# Mutational analysis of a minibinder against an ABM domain-containing protein

The target was an ABM domain-containing protein from Mycobacteriaceae.

Target sequence: MSTFAVLGALTCVPGVREQVLVLVDAHRTRSLVEPGTVQFEVLVPRHQEDTVYMYEVYADEHAFAAHVNGASLARVTEETAGMITTLVANSVTVIDVTGLAAGPT

Starting binder sequence: GMAEVTINGKKYEFEEEVVKKKLPKIQEEILKSGAFVFKFEVRMSDGSFFEIELFFVPSEESKKKAEEVAEKVVKILEEELEKLKKKR

Co-folded model of the target and the binder:
Amino acid sequence: MSTFAVLGALTCVPGVREQVLVLVDAHRTRSLVEPGTVQFEVLVPRHQEDTVYMYEVYADEHAFAAHVNGASLARVTEETAGMITTLVANSVTVIDVTGLAAGPT
Amino acid sequence: GMAEVTINGKKYEFEEEVVKKKLPKIQEEILKSGAFVFKFEVRMSDGSFFEIELFFVPSEESKKKAEEVAEKVVKILEEELEKLKKKR
């Protein structure tokens, strides 16, 4: 059993990132009460406009599947319709440097 | 006008009205599909675009899901286009 982590990136239509952030933060709040959502962070880069990142952690792939089939994602998808030009989502491994092989020497 | 729709590298053309109407549904279906690698792009005649890329852990089950959702997306657009044709 292992957690399932996702790194998401949205590119917003110019000028609407603040509106998107309100909707995505509400989605974050709703997601955090869904069974099996471990962590959900919404981030913005310090020196780029229009970009929103999400870092999500689920207890397992089943919890992630439930999240993507859930009412909150459907809602925020509809609420942000026309405000997003790009969505990229990537499953990721959380690195614990003590769990990585020490250097070859 | 006509939108250029690309699904996993395969190109289609659909009326922009049909594509705009179904984009939220298409996004929902792609996100919930369990597909591990999936790319959906739309380019409108005015140069605006919409794009989804998914990069999850590959498996034979996930690859099959990507094929199924690609077919479903095409079917969603074809059915809406047929409704438009029958109203003429």
């Amino acid at each position: 059993m292992s957690t399932f982590a996702v790194l998401g990136a949205l590119t917003c239509v110019p000028g609407v990132r603040e509106q998107v952030l309100v909707l995505v933060d509400a989605h974050r709040t709703r997601s955090l009460v869904e069974p099996g959502t471990v962590q959900f962070e919404v981030l913005v880069p310090r020196h780029q406009e229009d970009t929103v990142y999400m870092y999500e952690v689920y207890a397992d792939e089943h919890a992630f599947a439930a999240h993507v089939n859930g009412a909150s994602l459907a809602r925020v998808t509809e609420e942000t319709a026309g405000m997003i030009t790009t969505l990229v989502a990537n499953s990721v491994t959380v690195i614990d440097v003590t769990g990585l092989a020490a250097g070859p020497t | 006008g006509m939108a250029e729709v690309t699904i996993n590298g395969k190109k289609y053309e659909f009326e922009e009205e049909v594509v705009k109407k179904k984009l939220p549904k298409i996004q929902e279906e792609i996100l919930k599909s369990g597909a591990f690698v999936f790319k959906f792009e739309v380019r409108m005649s005015d140069g605006s675009f919409f794009e989804i890329e998914l990069f999850f852990v590959p498996s034979e089950e996930s690859k099959k899901k990507a094929e199924e959702v690609a077919e479903k997306v095409v079917k969603i657009l074809e059915e809406e286009l047929e409704k438009l044709k029958k109203k003429r």

All structures, and all judgments of how a mutation affected binding, were computed rather than measured.

## 1. Phe56Gln

The first candidate carried Phe56Gln, in a binder loop where the phenylalanine lay against target Phe64, Ala89, Asn90 and Ser91. Given this mutation, the binder was predicted to bind worse. No reliable pose emerged, although the loss suggested that a polar amide could not replace the ring on this partly hydrophobic surface. The starting design remained the parent.

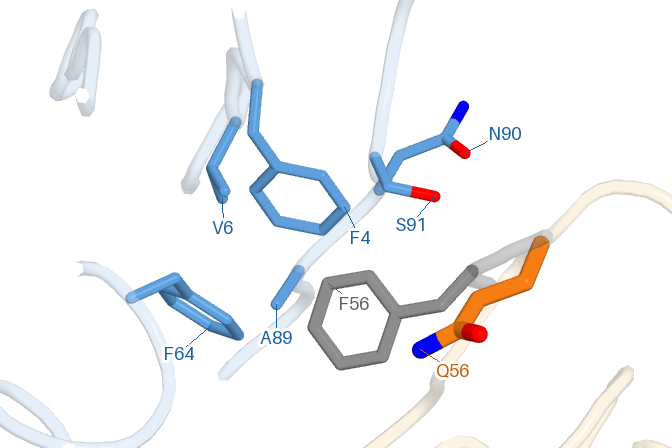
Phe56Gln near target Val6, Phe64, Ala89 and Asn90, with the old side chain in gray, the new one in orange and target residues in blue. These views use one predicted model apiece and draw its polar contacts as dashes; the text follows the consensus of the predictions, so the two can differ.

## 2. Glu28Gln

Glu28Gln removed a charge from the binder's first helix, where the glutamate only grazed target Ala74. The expectation was that it strengthened binding greatly, and the candidate became the parent. Gln28 hydrogen-bonded to the backbone of target Ala74 and packed against that residue and Thr77. The amide can donate a hydrogen bond where a carboxylate cannot, and may also have eased repulsion from nearby target Glu78.

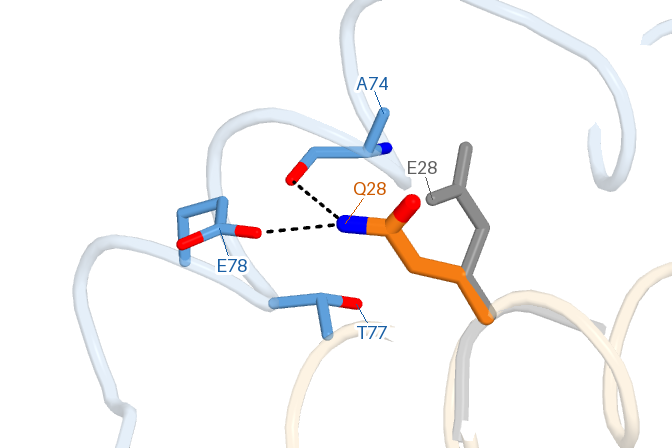
Glu28Gln beside target Ala74, Thr77 and Glu78.

## 3. Phe50Tyr

Phe50Tyr added a hydroxyl to a ring on the binder's fourth strand that rested on target Ile84 and Thr85. The computed binding call was a loss, and the parent was kept. Tyr50 touched the same residues, and binder Gln27 gained a hydrogen bond to target Thr77, so the contacts did not explain the decline.

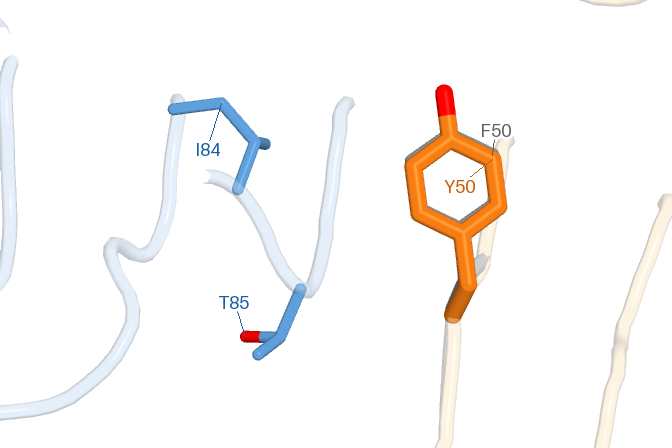
Phe50Tyr with target Ile84 and Thr85.

## 4. Phe50Tyr, Ile52Val and Phe56Lys

This candidate combined Phe50Tyr, Ile52Val and Phe56Lys. In the parent, Phe50 touched target Ile84 and Thr85, Ile52 met target Leu87, and Phe56 covered target Phe64 and Ala89 through Ser91. Together, the mutations pushed predicted binding sharply downward and were discarded. The binder could not be placed with confidence. A charge in place of the ring at position 56 was a plausible cause, but the effects could not be separated.

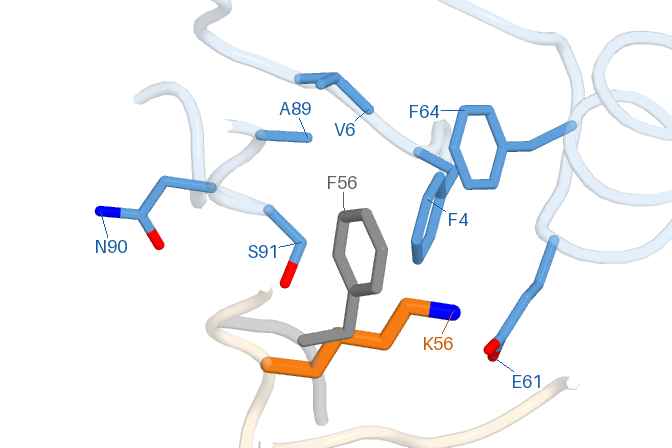
Phe56Lys among target Phe4, Val6, Glu61, Phe64 and Ala89.

## 5. Phe36Leu

Phe36Leu altered a binder loop residue that had no consistent contact with the target. With this mutation, the binder was predicted to bind far better, and it became the parent. Leu36 packed against target Phe64, perhaps because the smaller side chain fitted where the ring had not.

Contacts along the binder's first helix also shifted. Gln27 traded packing on target Thr77 for a hydrogen bond to the backbone of target Ile84, Leu31 moved from target Leu73 to Thr77, and Lys32 replaced Gln28 in packing against target Ala74. This rearrangement may have contributed to the gain.

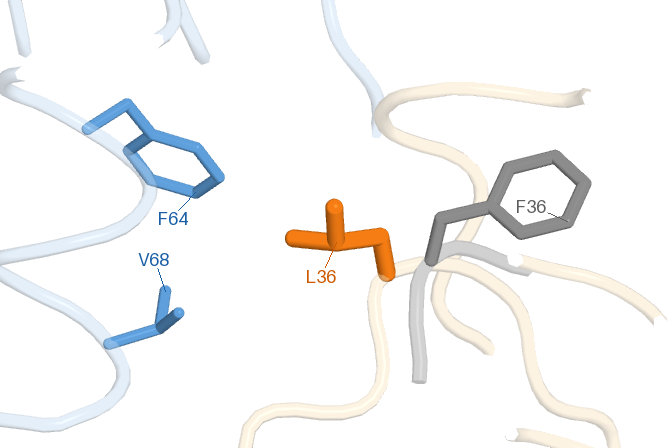
Phe36Leu near target Phe64 and Val68, with the old binder superimposed on the new pose.

## 6. Glu51Asp

Glu51Asp shortened a residue on the binder's fourth strand that made backbone hydrogen bonds with target Thr85 and Leu87 and lay across Thr86 and Val88. The modelled effect was much weaker binding, so the parent stood. Asp51 kept the backbone pairing and the contact with target Thr86, but was apparently too short to reach Val88. Binder Lys32 also lost a salt bridge to target Glu78, and binder Gln27 its bond to target Ile84.

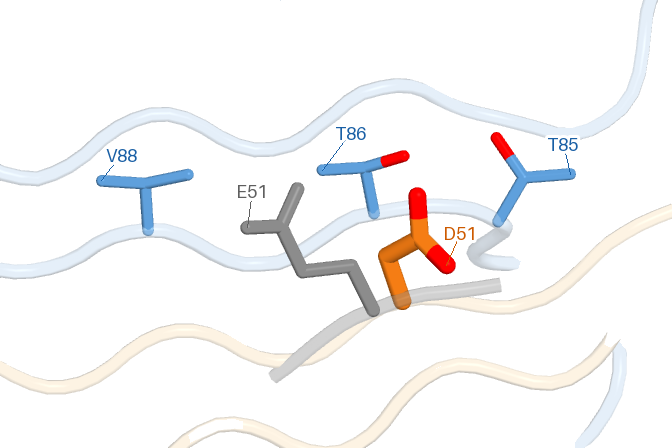
Glu51Asp alongside target Thr85, Thr86 and Val88.

## 7. Phe55Gln

Farther along the same strand, Phe55Gln changed a residue whose backbone paired with target Ala89 and Ser91. The binding prediction was a large loss, and the mutation was dropped. The model gave no dependable pose. Since glutamine can make the same backbone bonds, the cause remained unclear.

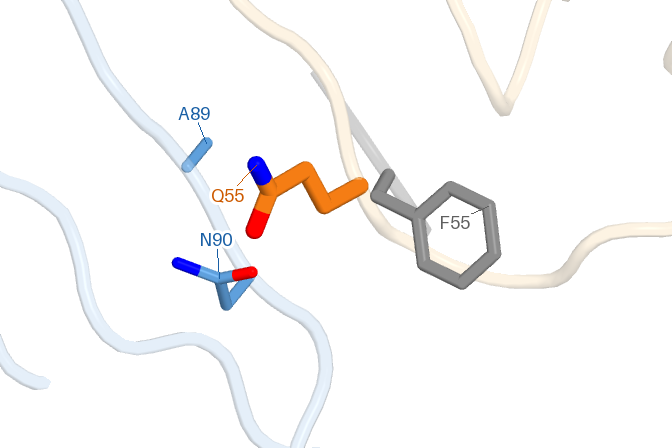
Phe55Gln next to target Ala89 and Asn90.

## 8. Phe56Met

Phe56Met replaced the binder loop residue that packed against target Val6, Phe64, Ala89 and Asn90 and hydrogen-bonded through its backbone to Ser91. It drove predicted binding steeply downward and was not retained. Met56 preserved those contacts and added packing on target Ser91, but binder Leu36 lost target Phe64, and binder Lys32 lost its salt bridge. Hydrophobicity alone seemed insufficient, and a rigid, flat ring may have seated the binder better.

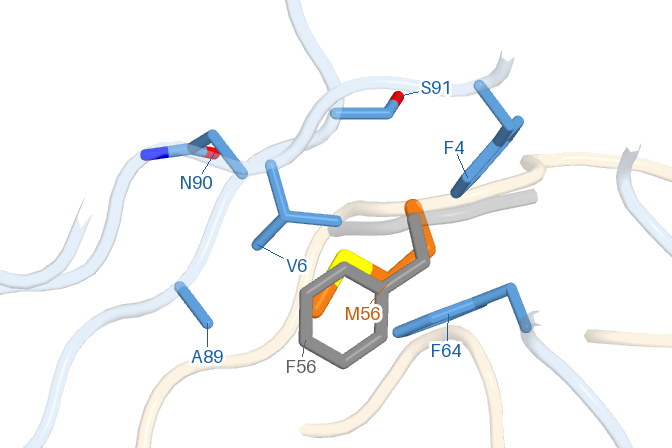
Phe56Met among target Val6, Phe64, Ala89, Asn90 and Ser91.

## 9. Ile52Leu

Ile52Leu moved the branch point of a binder strand residue that by now only brushed target Leu87. Given leucine here, the binder was expected to bind far worse, and the parent was kept. Leu52 packed more fully against target Leu87, but among other shifts, binder Gln27 lost its bond to target Ile84 and binder Lys32 its salt bridge. The β-branched isoleucine may have mattered mainly in supporting the binder's own strand.

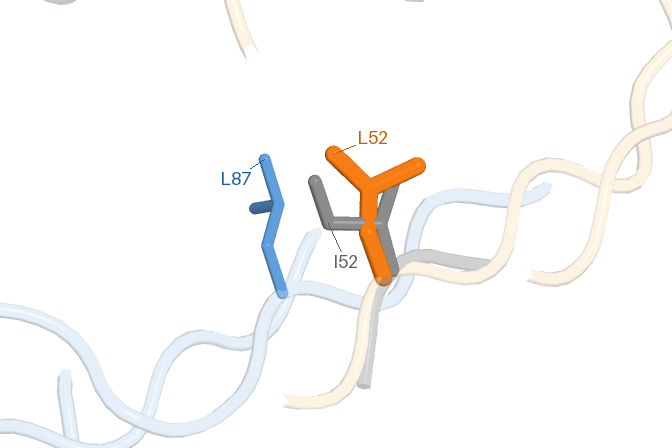
Ile52Leu opposite target Leu87.

## 10. Phe55Asn

Phe55Asn placed a short amide where the binder's backbone paired with target Ala89 and Ser91. The prediction was that it strengthened binding, and the candidate became the parent. Asn55 kept the pairing, packed against and hydrogen-bonded to target Asn90, and added a bond from its backbone to target Ser91. Because the longer glutamine had fared poorly, the benefit probably depended on exact placement of the amide.

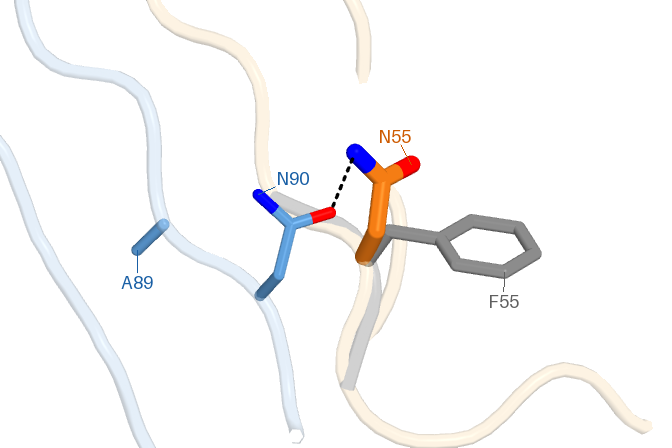
Phe55Asn next to target Ala89 and Asn90.

## 11. Lys32Glu

Lys32Glu reversed the charge of a binder helix residue that lay against target Ala74, Thr77 and Glu78 and formed a salt bridge with the last. The computed call was essentially no change in binding, and lysine was retained. Glu32 kept the packing while placing its negative charge near target Glu78. The salt bridge therefore seemed to contribute little, making its loss an unlikely explanation for earlier declines.

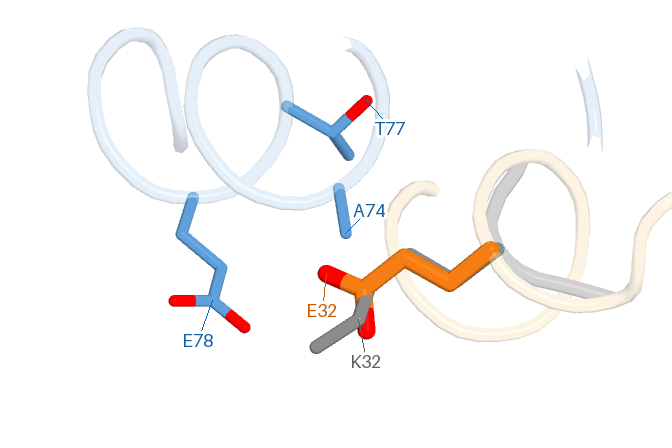
Lys32Glu facing target Ala74, Thr77 and Glu78.

## 12. Glu51Leu, Asn55Phe and Phe56Lys

This candidate joined Glu51Leu and Phe56Lys with the reversion Asn55Phe. In the parent, Glu51 lay across target Thr86 and Val88, Asn55 bonded to target Asn90, and Phe56 occupied the patch around target Val6 and Phe64. Overall, the set pushed predicted binding far downward and was rejected. No trustworthy pose was obtained. Undoing the asparagine gain and removing the ring at position 56 could both have contributed, but neither was isolated here.

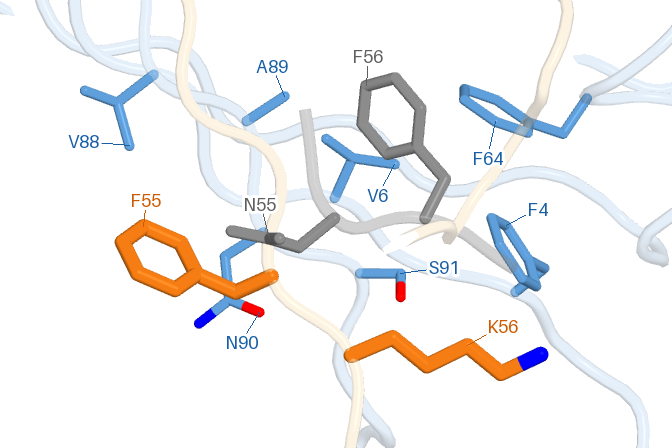
Asn55Phe and Phe56Lys with target Val6, Phe64 and Val88 through Ser91.

## 13. Ile52Ser

Ile52Ser put a small polar residue at the binder strand position that lightly touched target Leu87. With serine, the binder was predicted to bind far worse, and isoleucine stayed. Ser52 still grazed target Leu87, but the binder's helix contacts shifted: Leu31 lost target Thr77 and Leu87, while Pro24 met target Ala81. As with leucine, this suggested that Ile52 helped position the helix relative to the strand.

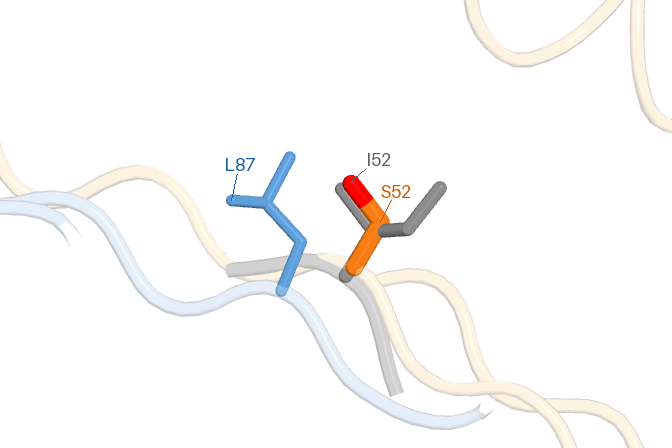
Ile52Ser opposite target Leu87.

## 14. Glu51Trp

Glu51Trp introduced a bulky aromatic group where the binder's glutamate spanned target Thr86 and Val88. The expectation was that it weakened binding, and it was not carried forward. Trp51 maintained the backbone pairing and touched target Thr86 but, like aspartate, lost Val88. A slender side chain of intermediate length appeared to suit this surface better.

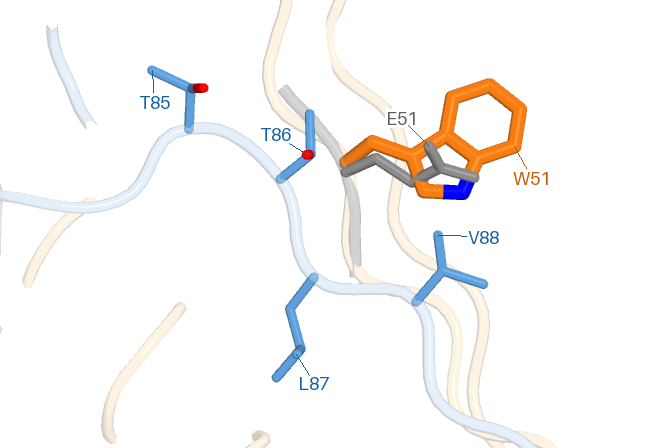
Glu51Trp along target Thr85, Thr86, Leu87 and Val88.

## 15. Val57Tyr

Val57Tyr enlarged a binder loop residue that rested on target Phe4. The computed binding call was a large loss, leaving the parent in place. Tyr57 still met target Phe4 and also reached Glu61, while binder Lys32 lost contact with target Thr77. The ring may have been too bulky, although these modest contact changes did not account for so large a decline.

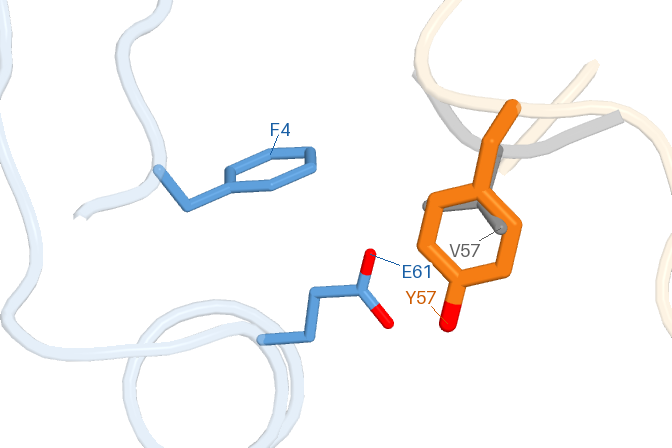
Val57Tyr near target Phe4 and Glu61.

## 16. Leu36Met, Phe50Tyr and Glu51Gln

Leu36Met, Phe50Tyr and Glu51Gln were introduced together. In the parent, Leu36 touched target Phe64, Phe50 touched target Thr85, and Glu51 spanned target Thr86 and Val88. In sum, they pushed predicted binding upward, and all were carried forward.

Met36 reached target Ala65 and Val68 as well as Phe64. Tyr50 stayed on target Thr85, and Gln51 kept the backbone pairing and target Thr86 but not Val88, so that contact was apparently dispensable. Methionine's broader packing was a plausible source of the gain, particularly as Phe50Tyr alone had been unfavorable in an earlier parent, but no single mutation could be credited.

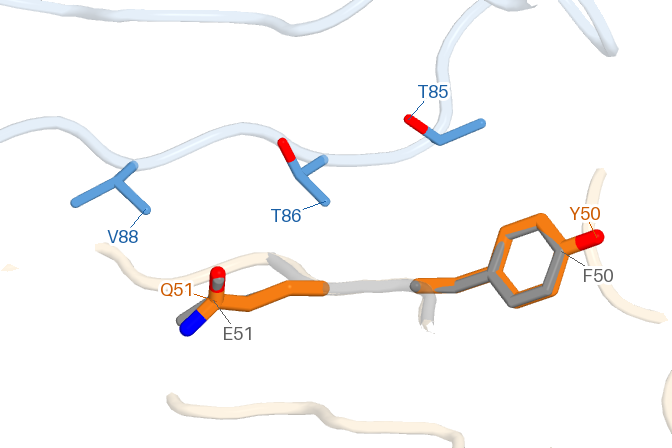
Glu51Gln and Phe50Tyr beside target Thr85, Thr86 and Val88.

## 17. Phe56Tyr

Phe56Tyr added a hydroxyl to the binder ring lying against target Val6, Phe64, Ala89 and Asn90. Given this mutation, the binder was predicted to bind about as well as the parent, which was kept. Tyr56 retained the backbone bond to target Ser91 and all the packing except that on Asn90. Set against glutamine and methionine, this tolerance suggested that the aromatic ring was the important feature.

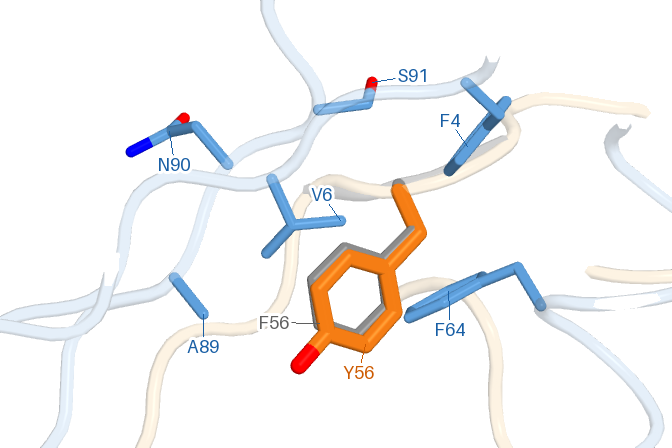
Phe56Tyr among target Val6, Phe64, Ala89, Asn90 and Ser91.

## The final design and what the predictions favored

Candidate 16 was the best overall, with a confidently modelled interface and far better predicted binding than the starting design. It differed from the start by Glu28Gln, Phe36Met, Phe50Tyr, Glu51Gln and Phe55Asn.

Final binder sequence: GMAEVTINGKKYEFEEEVVKKKLPKIQQEILKSGAMVFKFEVRMSDGSFYQIELNFVPSEESKKKAEEVAEKVVKILEEELEKLKKKR

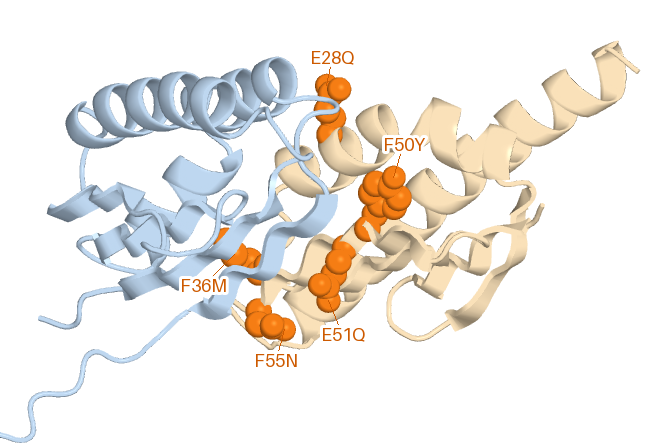
The final complex, with the target in pale blue, the binder in pale orange and side chains that differ from the start as orange spheres.

The predictions favored a binder strand that paired, through the backbones of positions 51, 53 and 55, with target Thr85, Leu87, Ala89 and Ser91. On that strand, glutamate suited position 51, as did glutamine in combination with other mutations. Isoleucine was preferred at 52 despite little direct contact, and asparagine at 55, where it bonded to target Asn90.

Around target Phe64, the predictions favored hydrophobic binder residues: an aromatic ring at 56, leucine or methionine at 36, and the compact valine at 57 against target Phe4. On the binder's helix, neutral glutamine was preferred to glutamate at 28, Gln27 bonded to the backbone of target Ile84, and Leu31 bridged target Thr77 and Leu87. Position 32 accepted either charge.

The binder changes to avoid, by these predictions, were a nonaromatic residue at 56, aspartate or tryptophan at 51, leucine or serine at 52, glutamine at 55 and tyrosine at 57. Tyrosine at 50 was unfavorable on its own. Added contact did not ensure improvement, and side-chain length and shape appeared to matter as much as chemical class.